# Editing a minibinder against a RidA family protein

The target is a RidA family protein from an Atribacteria bacterium.

Target sequence: METDLAPKPQGFYSQAVQVDNLIFTSRQLPIVPDSGEFIKGDIKKQTIQVLENIKAILESTGSSLENIIKTTIFIRDISQWKVVNRIYAGYFKKGIPPARSVIAAADIHNGANIEMEVIAYLK

Starting binder: EIEYTILDVVIDEEDDDQPAKLTLEDEDGNEYSLFVFSDGDAYLVDSASGIIRDATSDFDPDDTSPTGKVKVN

Predicted structure:
């Protein structure tokens, strides 16, 4: 499964895989879908871009952010969690929020501060 | 400077530091999201493309008009 409205995979993996009515995304990085460039240094912008990339992948399958059942968030500096969480909350304010894991990661590709993957349900 | 119709506003009344998230529509029906942070930072997201840009706006979180409009630069 792949959409041009999210960053193209730059390795041996898929953007997303569907099994039955479940959609599993790869970890999404703060990469601008059009140019393929990383957003540097701005945790707010990085978090928004990661969530928009996930949204684009899910919508290309006929799913949506509302159908997410699990989020896994990788953050390089846990002190930035409050900022990340405040943006995250704006995307999941409606309905029942997904199950969530937050993991402090030592390194993220190209020095990104955040990445995220999700499991969603296809109606 | 473009004027958008506000379709929805998400604000956490218990956390003043949470950014306001506005769902916006232009006159052609295209959808956007605007994030407005308490430090003055704002970001406009084109919902169709996922492209994000830095922005400024006249959004006032104390103005609770549900049918209001916002100007974004």

Nothing here was measured: the structures and the effects on binding are all computed predictions.

## 1. Position 52

With valine in place of Ile52, on the binder's fifth strand, the modelled interaction gets stronger. Isoleucine lies against the target's helical residues Lys45, Ile48 and Gln49. Valine gives up Lys45, keeps the others and adds a backbone hydrogen bond to Gln49, while binder Ile51 reaches target Val32. The shorter side chain may let the strand settle closer to the helix. This mutant becomes the parent sequence.

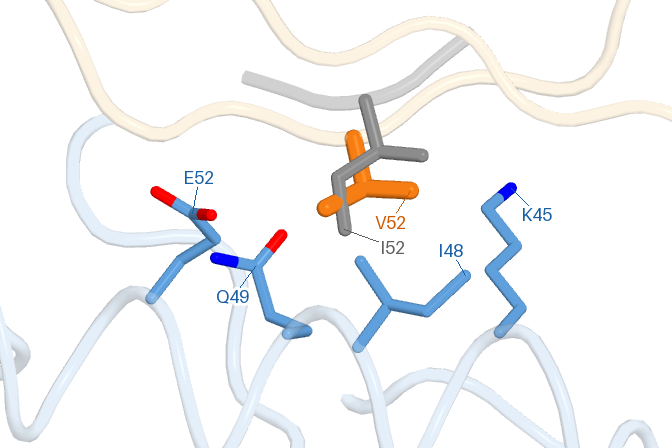
Valine (orange) in place of binder Ile52 (gray), with target Lys45, Ile48, Gln49 and Glu52 in blue. Here and below, any dashes link polar atoms that lie close in one sampled model; a bond that most other predictions lack is treated as absent in the text.

## 2. Positions 43 and 45

Phenylalanine in place of both Tyr43 and Val45, on the binder's fourth strand, comes out behind the parent sequence in the prediction. Phe43 covers the same target residues as tyrosine but cannot hydrogen-bond to Asp42. Phe45, for all its bulk, meets only target Glu52, as valine does. The missing hydroxyl is a plausible cause, though the edits are not separated.

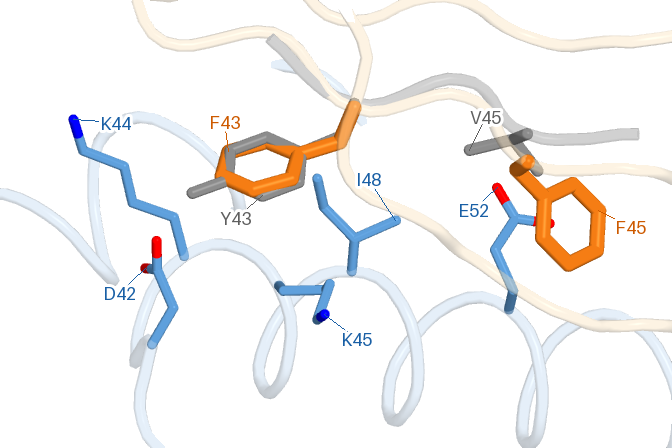
Phenylalanine in place of binder Tyr43 and Val45, beside target Asp42, Lys44, Lys45, Ile48 and Glu52.

## 3. Positions 18, 35 and 51

This mutant has leucine in place of Gln18, tyrosine in place of Phe35 and tryptophan in place of Ile51, and it is far inferior by the score. In the parent sequence, these strand residues meet separate parts of the target: Gln18 hydrogen-bonds to the Arg86 backbone, Phe35 rests on Ile48 and Tyr91, and Ile51 touches Val32 and Asp34. The mutant cannot be placed reliably, so its contacts cannot tell us which edit is responsible.

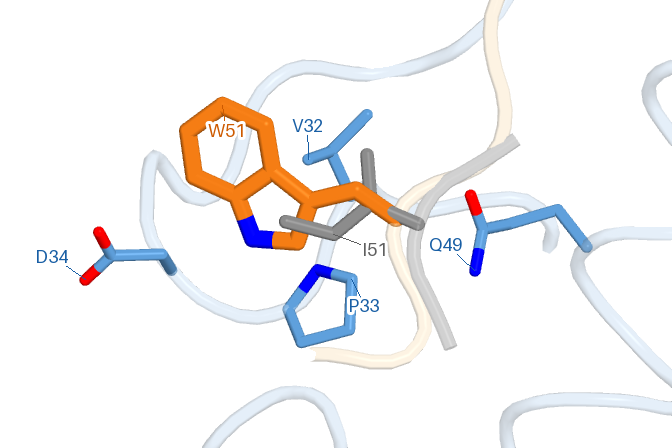
Tryptophan in place of binder Ile51, with target Val32, Pro33, Asp34 and Gln49.

## 4. Position 43

Arginine in place of the binder's Tyr43 is expected to reduce affinity sharply. The tyrosine lies across target Lys44, Lys45 and Ile48 and hydrogen-bonds to Asp42. Arginine could in principle pair with that aspartate, but no dependable binding mode emerges. This parent sequence seems to rely heavily on the tyrosine.

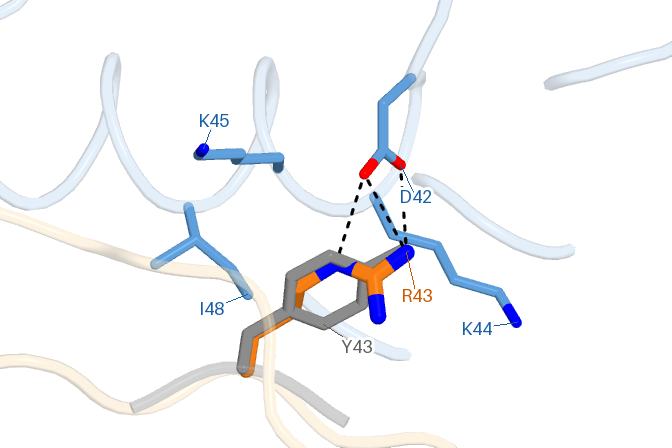
Arginine in place of binder Tyr43, with target Asp42, Lys44, Lys45 and Ile48.

## 5. Positions 18 and 57

Tryptophan in place of Gln18, with threonine in place of Ser57, comes out ahead in the prediction. On the binder's second strand, glutamine reaches only target Arg86. The indole forfeits the hydrogen bond there but spreads over Arg86, Ala89, Gly90 and Lys93. Binder position 57 is in a loop and makes no lasting contact either way, so the broader tryptophan surface is the likelier explanation. Both edits enter the parent sequence.

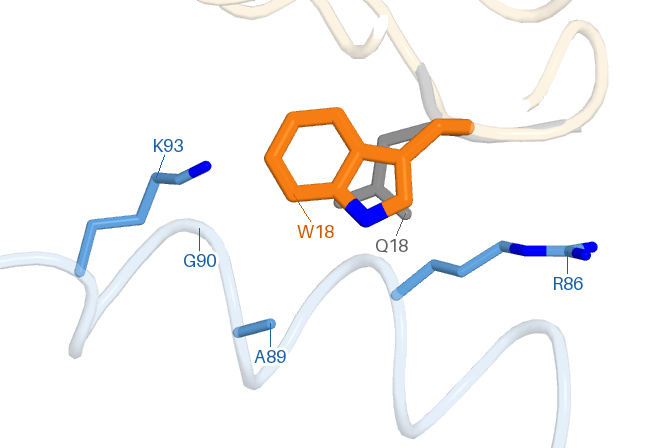
Tryptophan in place of binder Gln18, with target Arg86, Ala89, Gly90 and Lys93.

## 6. Positions 52 and 62

The modelled interaction gets much weaker with leucine in place of Val52 and lysine in place of Asp62. Leucine regains target Lys45 but loses Gln49, backbone hydrogen bond included, and binder Ile51 leaves target Val32. That suggests a longer side chain displacing the fifth strand. Binder loop residue 62 stays off the interface, although its charge reversal could also contribute.

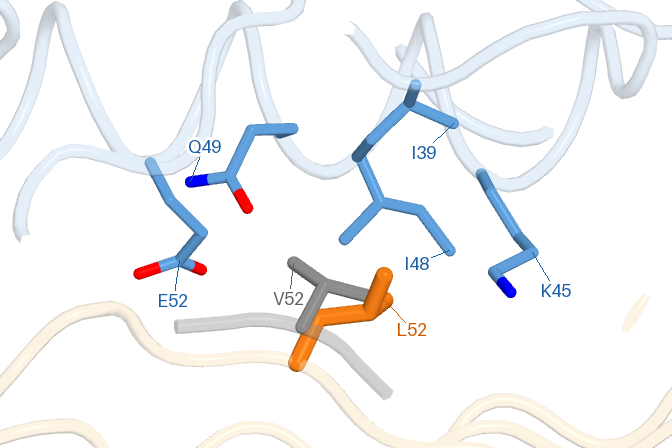
Leucine in place of binder Val52, among target Ile39, Lys45, Ile48, Gln49 and Glu52.

## 7. Positions 37, 52 and 54

Combining methionine in place of Phe37, lysine in place of Val52 and alanine in place of Asp54 leaves the mutant far behind in the prediction. The original strand residues contact target Lys44 and Ile87, Ile48 and Gln49, and Lys45, respectively. The new complex is too uncertain to read. Still, removing the salt bridge to target Lys45 while putting a positive charge near it seems electrostatically unfavorable.

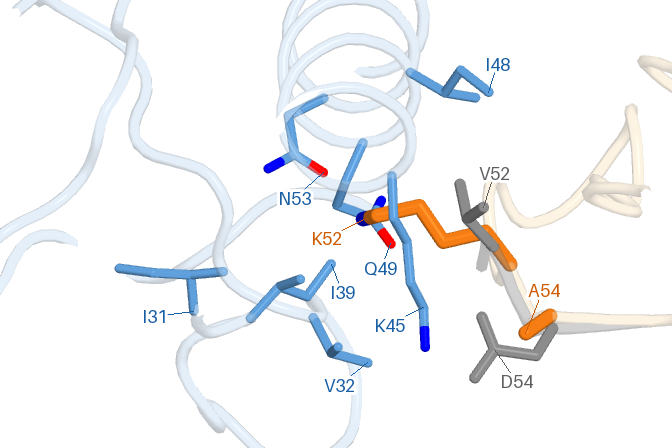
Lysine in place of binder Val52 and alanine in place of Asp54, overlaid on the earlier design's pose near target Lys45, Ile48 and Gln49.

## 8. Positions 35 and 37

Methionine in place of Phe35 and tyrosine in place of Phe37, both on the binder's third strand, give a mutant greatly inferior by the score. Each keeps its target partners, Ile48 and Tyr91 for position 35 and Lys44 and Ile87 for position 37. Farther away, binder Val10 loses target Lys93 and binder Pro19 loses target Arg86. A flexible chain and a more polar ring may fit this largely hydrophobic patch less well.

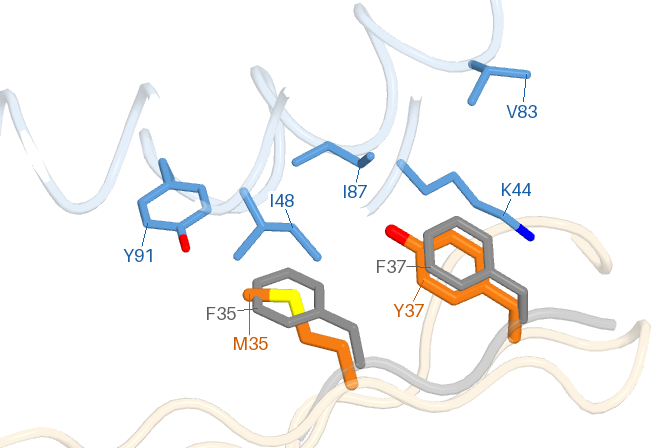
Methionine in place of binder Phe35 and tyrosine in place of Phe37, with target Lys44, Ile48, Ile87 and Tyr91.

## 9. Position 43

A large drop in affinity is expected from glutamine in place of the binder's Tyr43. Glutamine still touches target Lys45 and Ile48 but loses Lys44 and the hydrogen bond to Asp42. Binder Asp41 also ends up close to that target aspartate, where the charges would repel. The amide apparently lacks the reach and flat surface of the phenol.

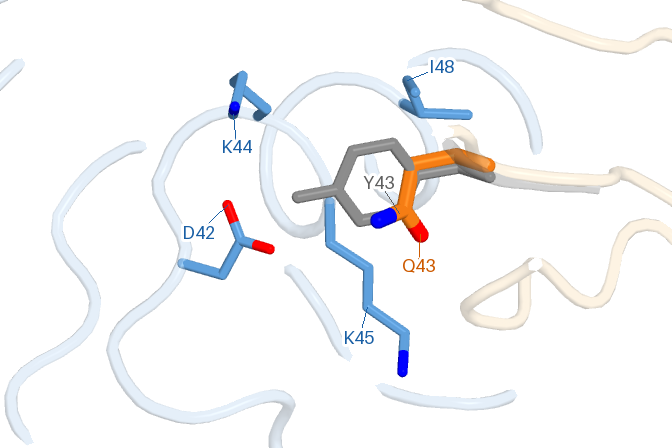
Glutamine in place of binder Tyr43, with target Asp42, Lys44, Lys45 and Ile48.

## 10. Positions 35 and 48

With tyrosine in place of Phe35 and serine in place of Ala48, the modelled interaction gets weaker. Tyr35 stays against target Ile48 and Tyr91 and even adds a hydrogen bond to the latter. The binder's loop residue 48 only grazes target Leu5, before and after. The contacts do not explain the loss; perhaps burying the hydroxyl costs more than its bond returns.

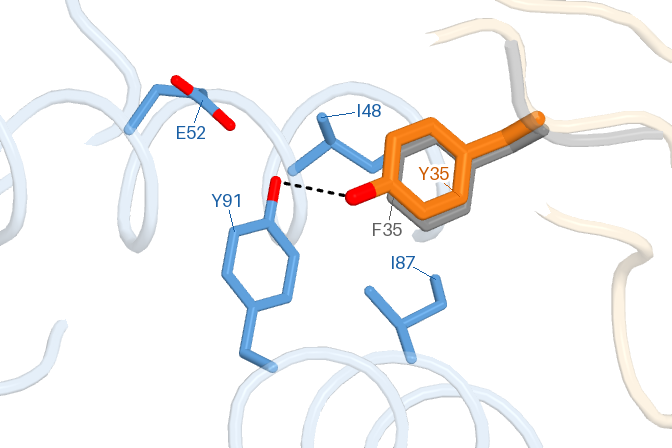
Tyrosine in place of binder Phe35, with target Ile48, Glu52, Ile87 and Tyr91.

## 11. Position 37

On its own, tyrosine in place of the binder's Phe37 comes out far behind in the prediction. The ring still meets target Lys44 and Ile87, while binder Asp17 slips off target Arg86, a small change for so large an effect. I suspect the hydroxyl is poorly accommodated near the isoleucine. This edit could account for much of the loss in mutant 8.

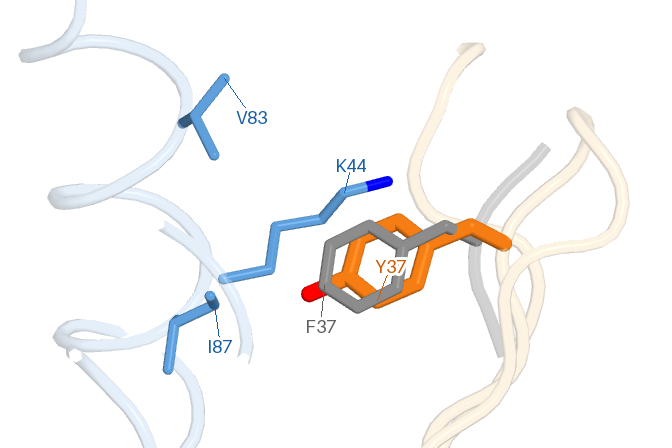
Tyrosine in place of binder Phe37, with target Lys44, Val83 and Ile87.

## 12. Positions 18, 45 and 50

The mutant with asparagine in place of Trp18, lysine in place of Val45 and tyrosine in place of Gly50 is inferior by the score. Asn18 retains only target Arg86. Lys45 on the binder forms a salt bridge with target Glu52 but also approaches the like-charged Lys55. On the fifth strand, Tyr50 newly covers target Leu5, Glu52, Lys55, Ala56 and Glu59, hydrogen-bonding to the last. Any benefit there may be outweighed by the lost indole and the repulsion.

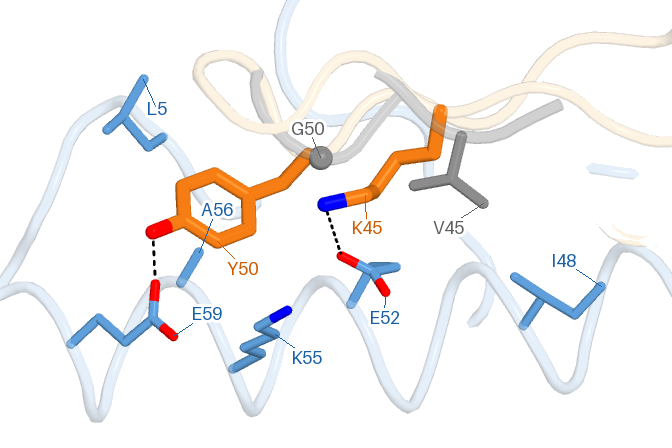
Tyrosine in place of binder Gly50 and lysine in place of Val45, with target Leu5, Glu52, Lys55, Ala56 and Glu59.

## 13. Positions 19 and 61

Valine in place of Pro19, together with lysine in place of Pro61, is expected to enhance affinity. Binder residue 19 touches target Arg86 either way, and loop residue 61 has no stable partner. The differences lie elsewhere: binder Asp12 and Glu14 take over from Asp15 in pairing with Arg86, Glu14 also pairs with target Lys82, and binder Trp18 lets go of target Arg86 and Lys93. Valine suits a strand better than proline and may allow this rearrangement. Both edits join the parent sequence.

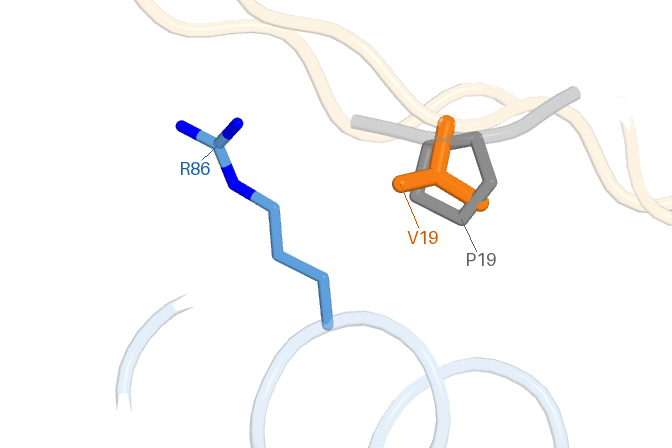
Valine in place of binder Pro19, next to target Arg86.

## 14. Positions 21, 51 and 52

The prediction is essentially unchanged by phenylalanine in place of Lys21, alanine in place of Ile51 and leucine in place of Val52. On the binder's second strand, Phe21 trades a hydrogen bond to the target's Gly90 backbone for contact with Ile87. Ala51 falls short of the target loop from Val32 to Asp34, and Leu52 gains target Lys45 but loses the backbone bond to Gln49. Gains and losses may cancel, and the parent sequence stands.

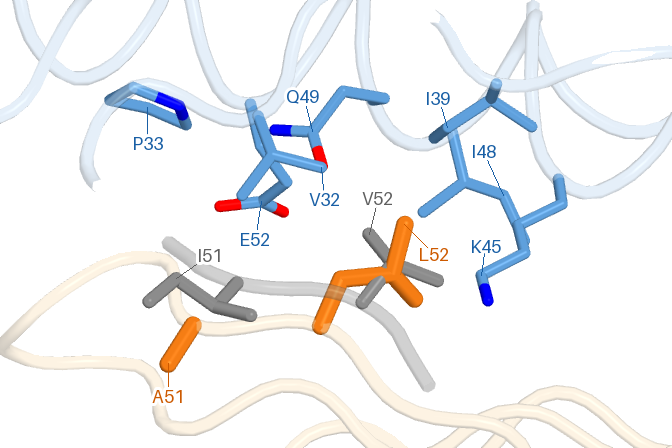
Leucine in place of binder Val52 and alanine in place of Ile51, with target Val32, Pro33, Lys45, Ile48 and Gln49.

## 15. Position 43

Arginine in place of Tyr43, now in the current parent sequence, comes out about level in the prediction. It forms a salt bridge with target Asp42 and stays against Lys45 and Ile48. The binder's first strand gains contacts with target Lys93 and Lys94, while its fifth loosens from Val32 and Gln49. The contrast with mutant 4 suggests that the intervening edits have reduced the dependence on tyrosine. Arginine is not carried forward.

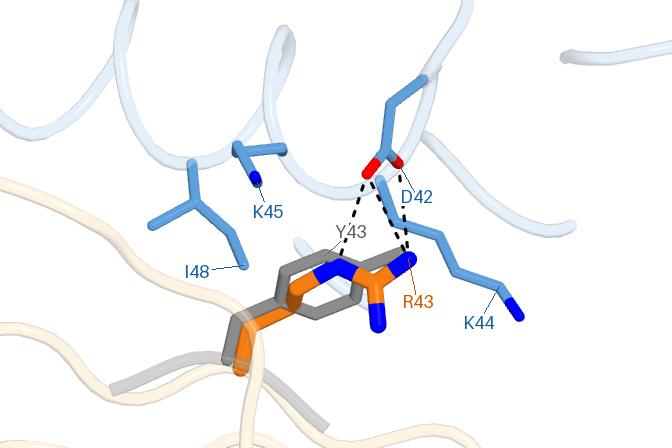
Arginine in place of binder Tyr43, beside target Asp42, Lys44, Lys45 and Ile48.

## 16. Positions 37 and 53

Proline in place of Phe37 and methionine in place of Arg53 weaken the modelled interaction. Proline keeps target Lys44 but loses Val83 and Ile87, and binder Asp39 and Asp41 both lose their salt bridges to that lysine. On the fifth strand, methionine gives up only a glancing contact with target Lys45. Lacking a backbone NH, proline may distort the third strand and the acidic turn beyond it.

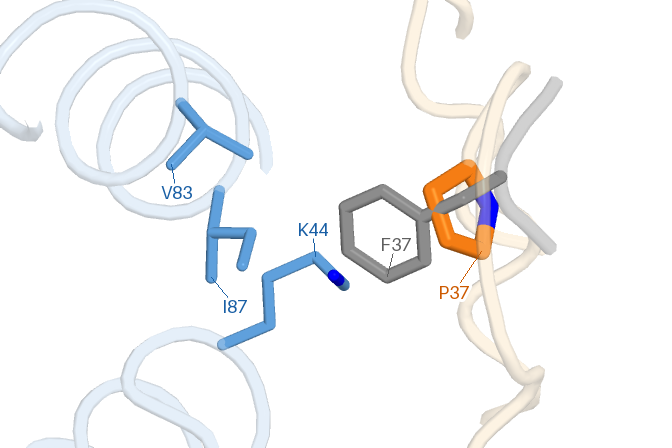
Proline in place of binder Phe37, with target Lys44, Val83 and Ile87.

## 17. Positions 21 and 52

Phenylalanine in place of Lys21 and leucine in place of Val52, this time retaining Ile51, come out behind in the prediction. As in mutant 14, they gain target Ile87 and Lys45 at the expense of hydrogen bonds to Gly90 and Gln49. Binder Ile51 also loses target Val32. Since the mutants differ only at position 51, alanine there seems to make this pair of edits easier to accommodate.

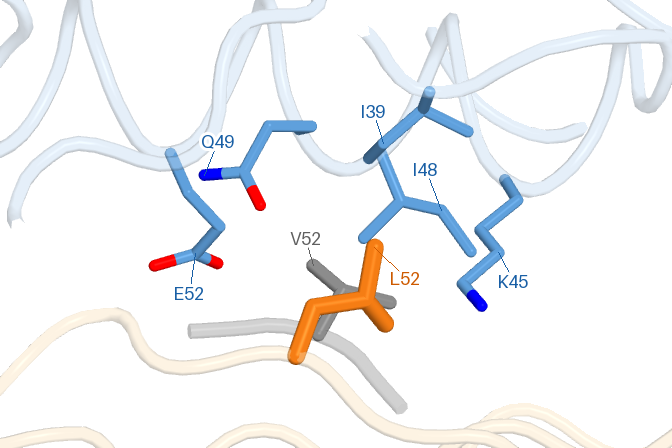
Leucine in place of binder Val52, with target Ile39, Lys45, Ile48, Gln49 and Glu52.

## 18. Positions 12, 43 and 54

Tyrosine in place of Asp12, glutamate in place of Tyr43 and tryptophan in place of Asp54 are expected to reduce affinity greatly. On the first strand, Tyr12 reaches target Ala89 and Gly90 but sacrifices a salt bridge to Arg86. Glu43 sets a negative charge beside target Asp42, where there was a hydrogen bond. Trp54 merely brushes target Lys45, aspartate's former ionic partner. Each edit plausibly worsens the charge match.

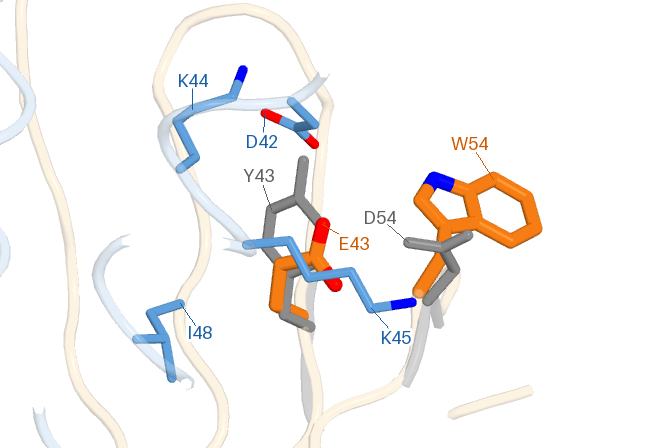
Glutamate in place of binder Tyr43 and tryptophan in place of Asp54, with target Asp42, Lys44, Lys45 and Ile48.

## 19. Positions 37, 50 and 53

With valine in place of Phe37, phenylalanine in place of Gly50 and glutamate in place of Arg53, the mutant is superior by the score. Phe50 keeps the backbone bond to target Gln49 and lays its ring over Leu5, Glu52, Lys55, Ala56 and Glu59. Val37 retains only target Lys44, and Glu53 hardly reaches target Lys45. The binder's first strand gains bonds to target Lys93 and Lys94, while the salt bridges to Lys82 disappear. The new ring is the likeliest contributor, but it is not isolated, and tyrosine covers the same patch in mutant 12 without a net gain. All three edits are kept.

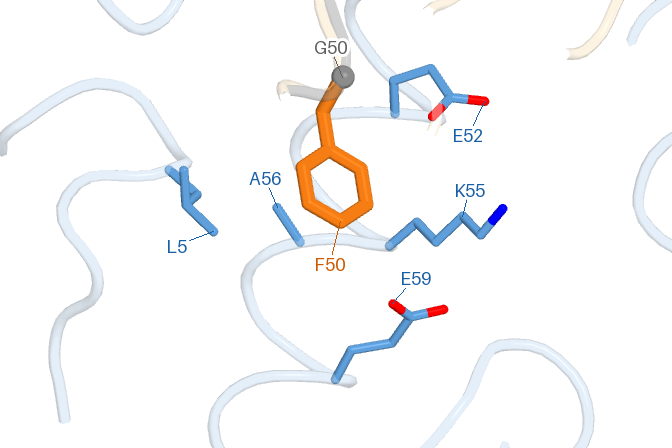
Phenylalanine in place of binder Gly50, with target Leu5, Glu52, Lys55, Ala56 and Glu59.

## What the predictions favor

Mutant 19 is the best design overall, far ahead of the starting binder in the prediction. It carries Trp18, Val19, Val37, Phe50, Val52, Glu53, Thr57 and Lys61.

Final binder: EIEYTILDVVIDEEDDDWVAKLTLEDEDGNEYSLFVVSDGDAYLVDSASFIVEDATTDFDKDDTSPTGKVKVN

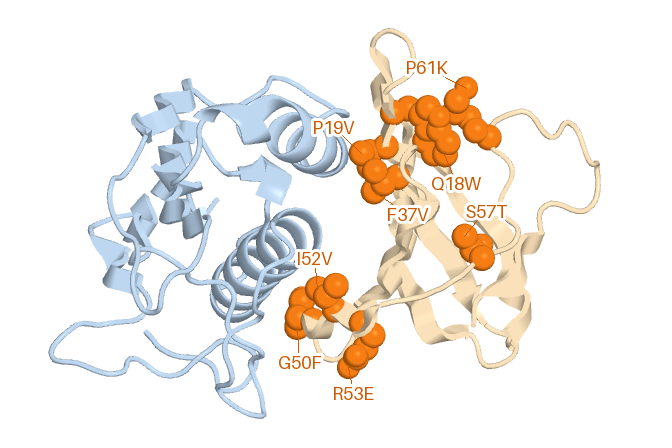
The final complex, with the target pale blue, the binder pale orange and side chains that differ from the start as orange spheres.

The predictions favor a nonpolar center, with binder Phe35 against target Ile48, Ile87 and Tyr91. Beside it, binder Tyr43 supplies both a ring and a hydrogen bond to target Asp42; arginine matches it only in a later background. On the fifth strand, valine is preferred at 52, where it preserves the backbone bond to target Gln49, and the best design puts phenylalanine at 50 over the patch around target Ala56. Tryptophan at 18 and valine at 19 each arrive in an improved mutant, though the tryptophan makes no steady contact in the final complex.

Around that center, the target's basic residues call for acidic partners: binder Asp39 and Asp41 for Lys44, Asp54 for Lys45, Glu14 for Arg86, Asp12 for Lys93 and Asp8 for Lys94. On the binder, the clearest things to avoid are tyrosine at 37 and glutamine at 43. Less directly, the combined edits argue against replacing Phe35, putting proline at 37, an acid at 43 or a longer side chain at 52, and removing the charge at 54.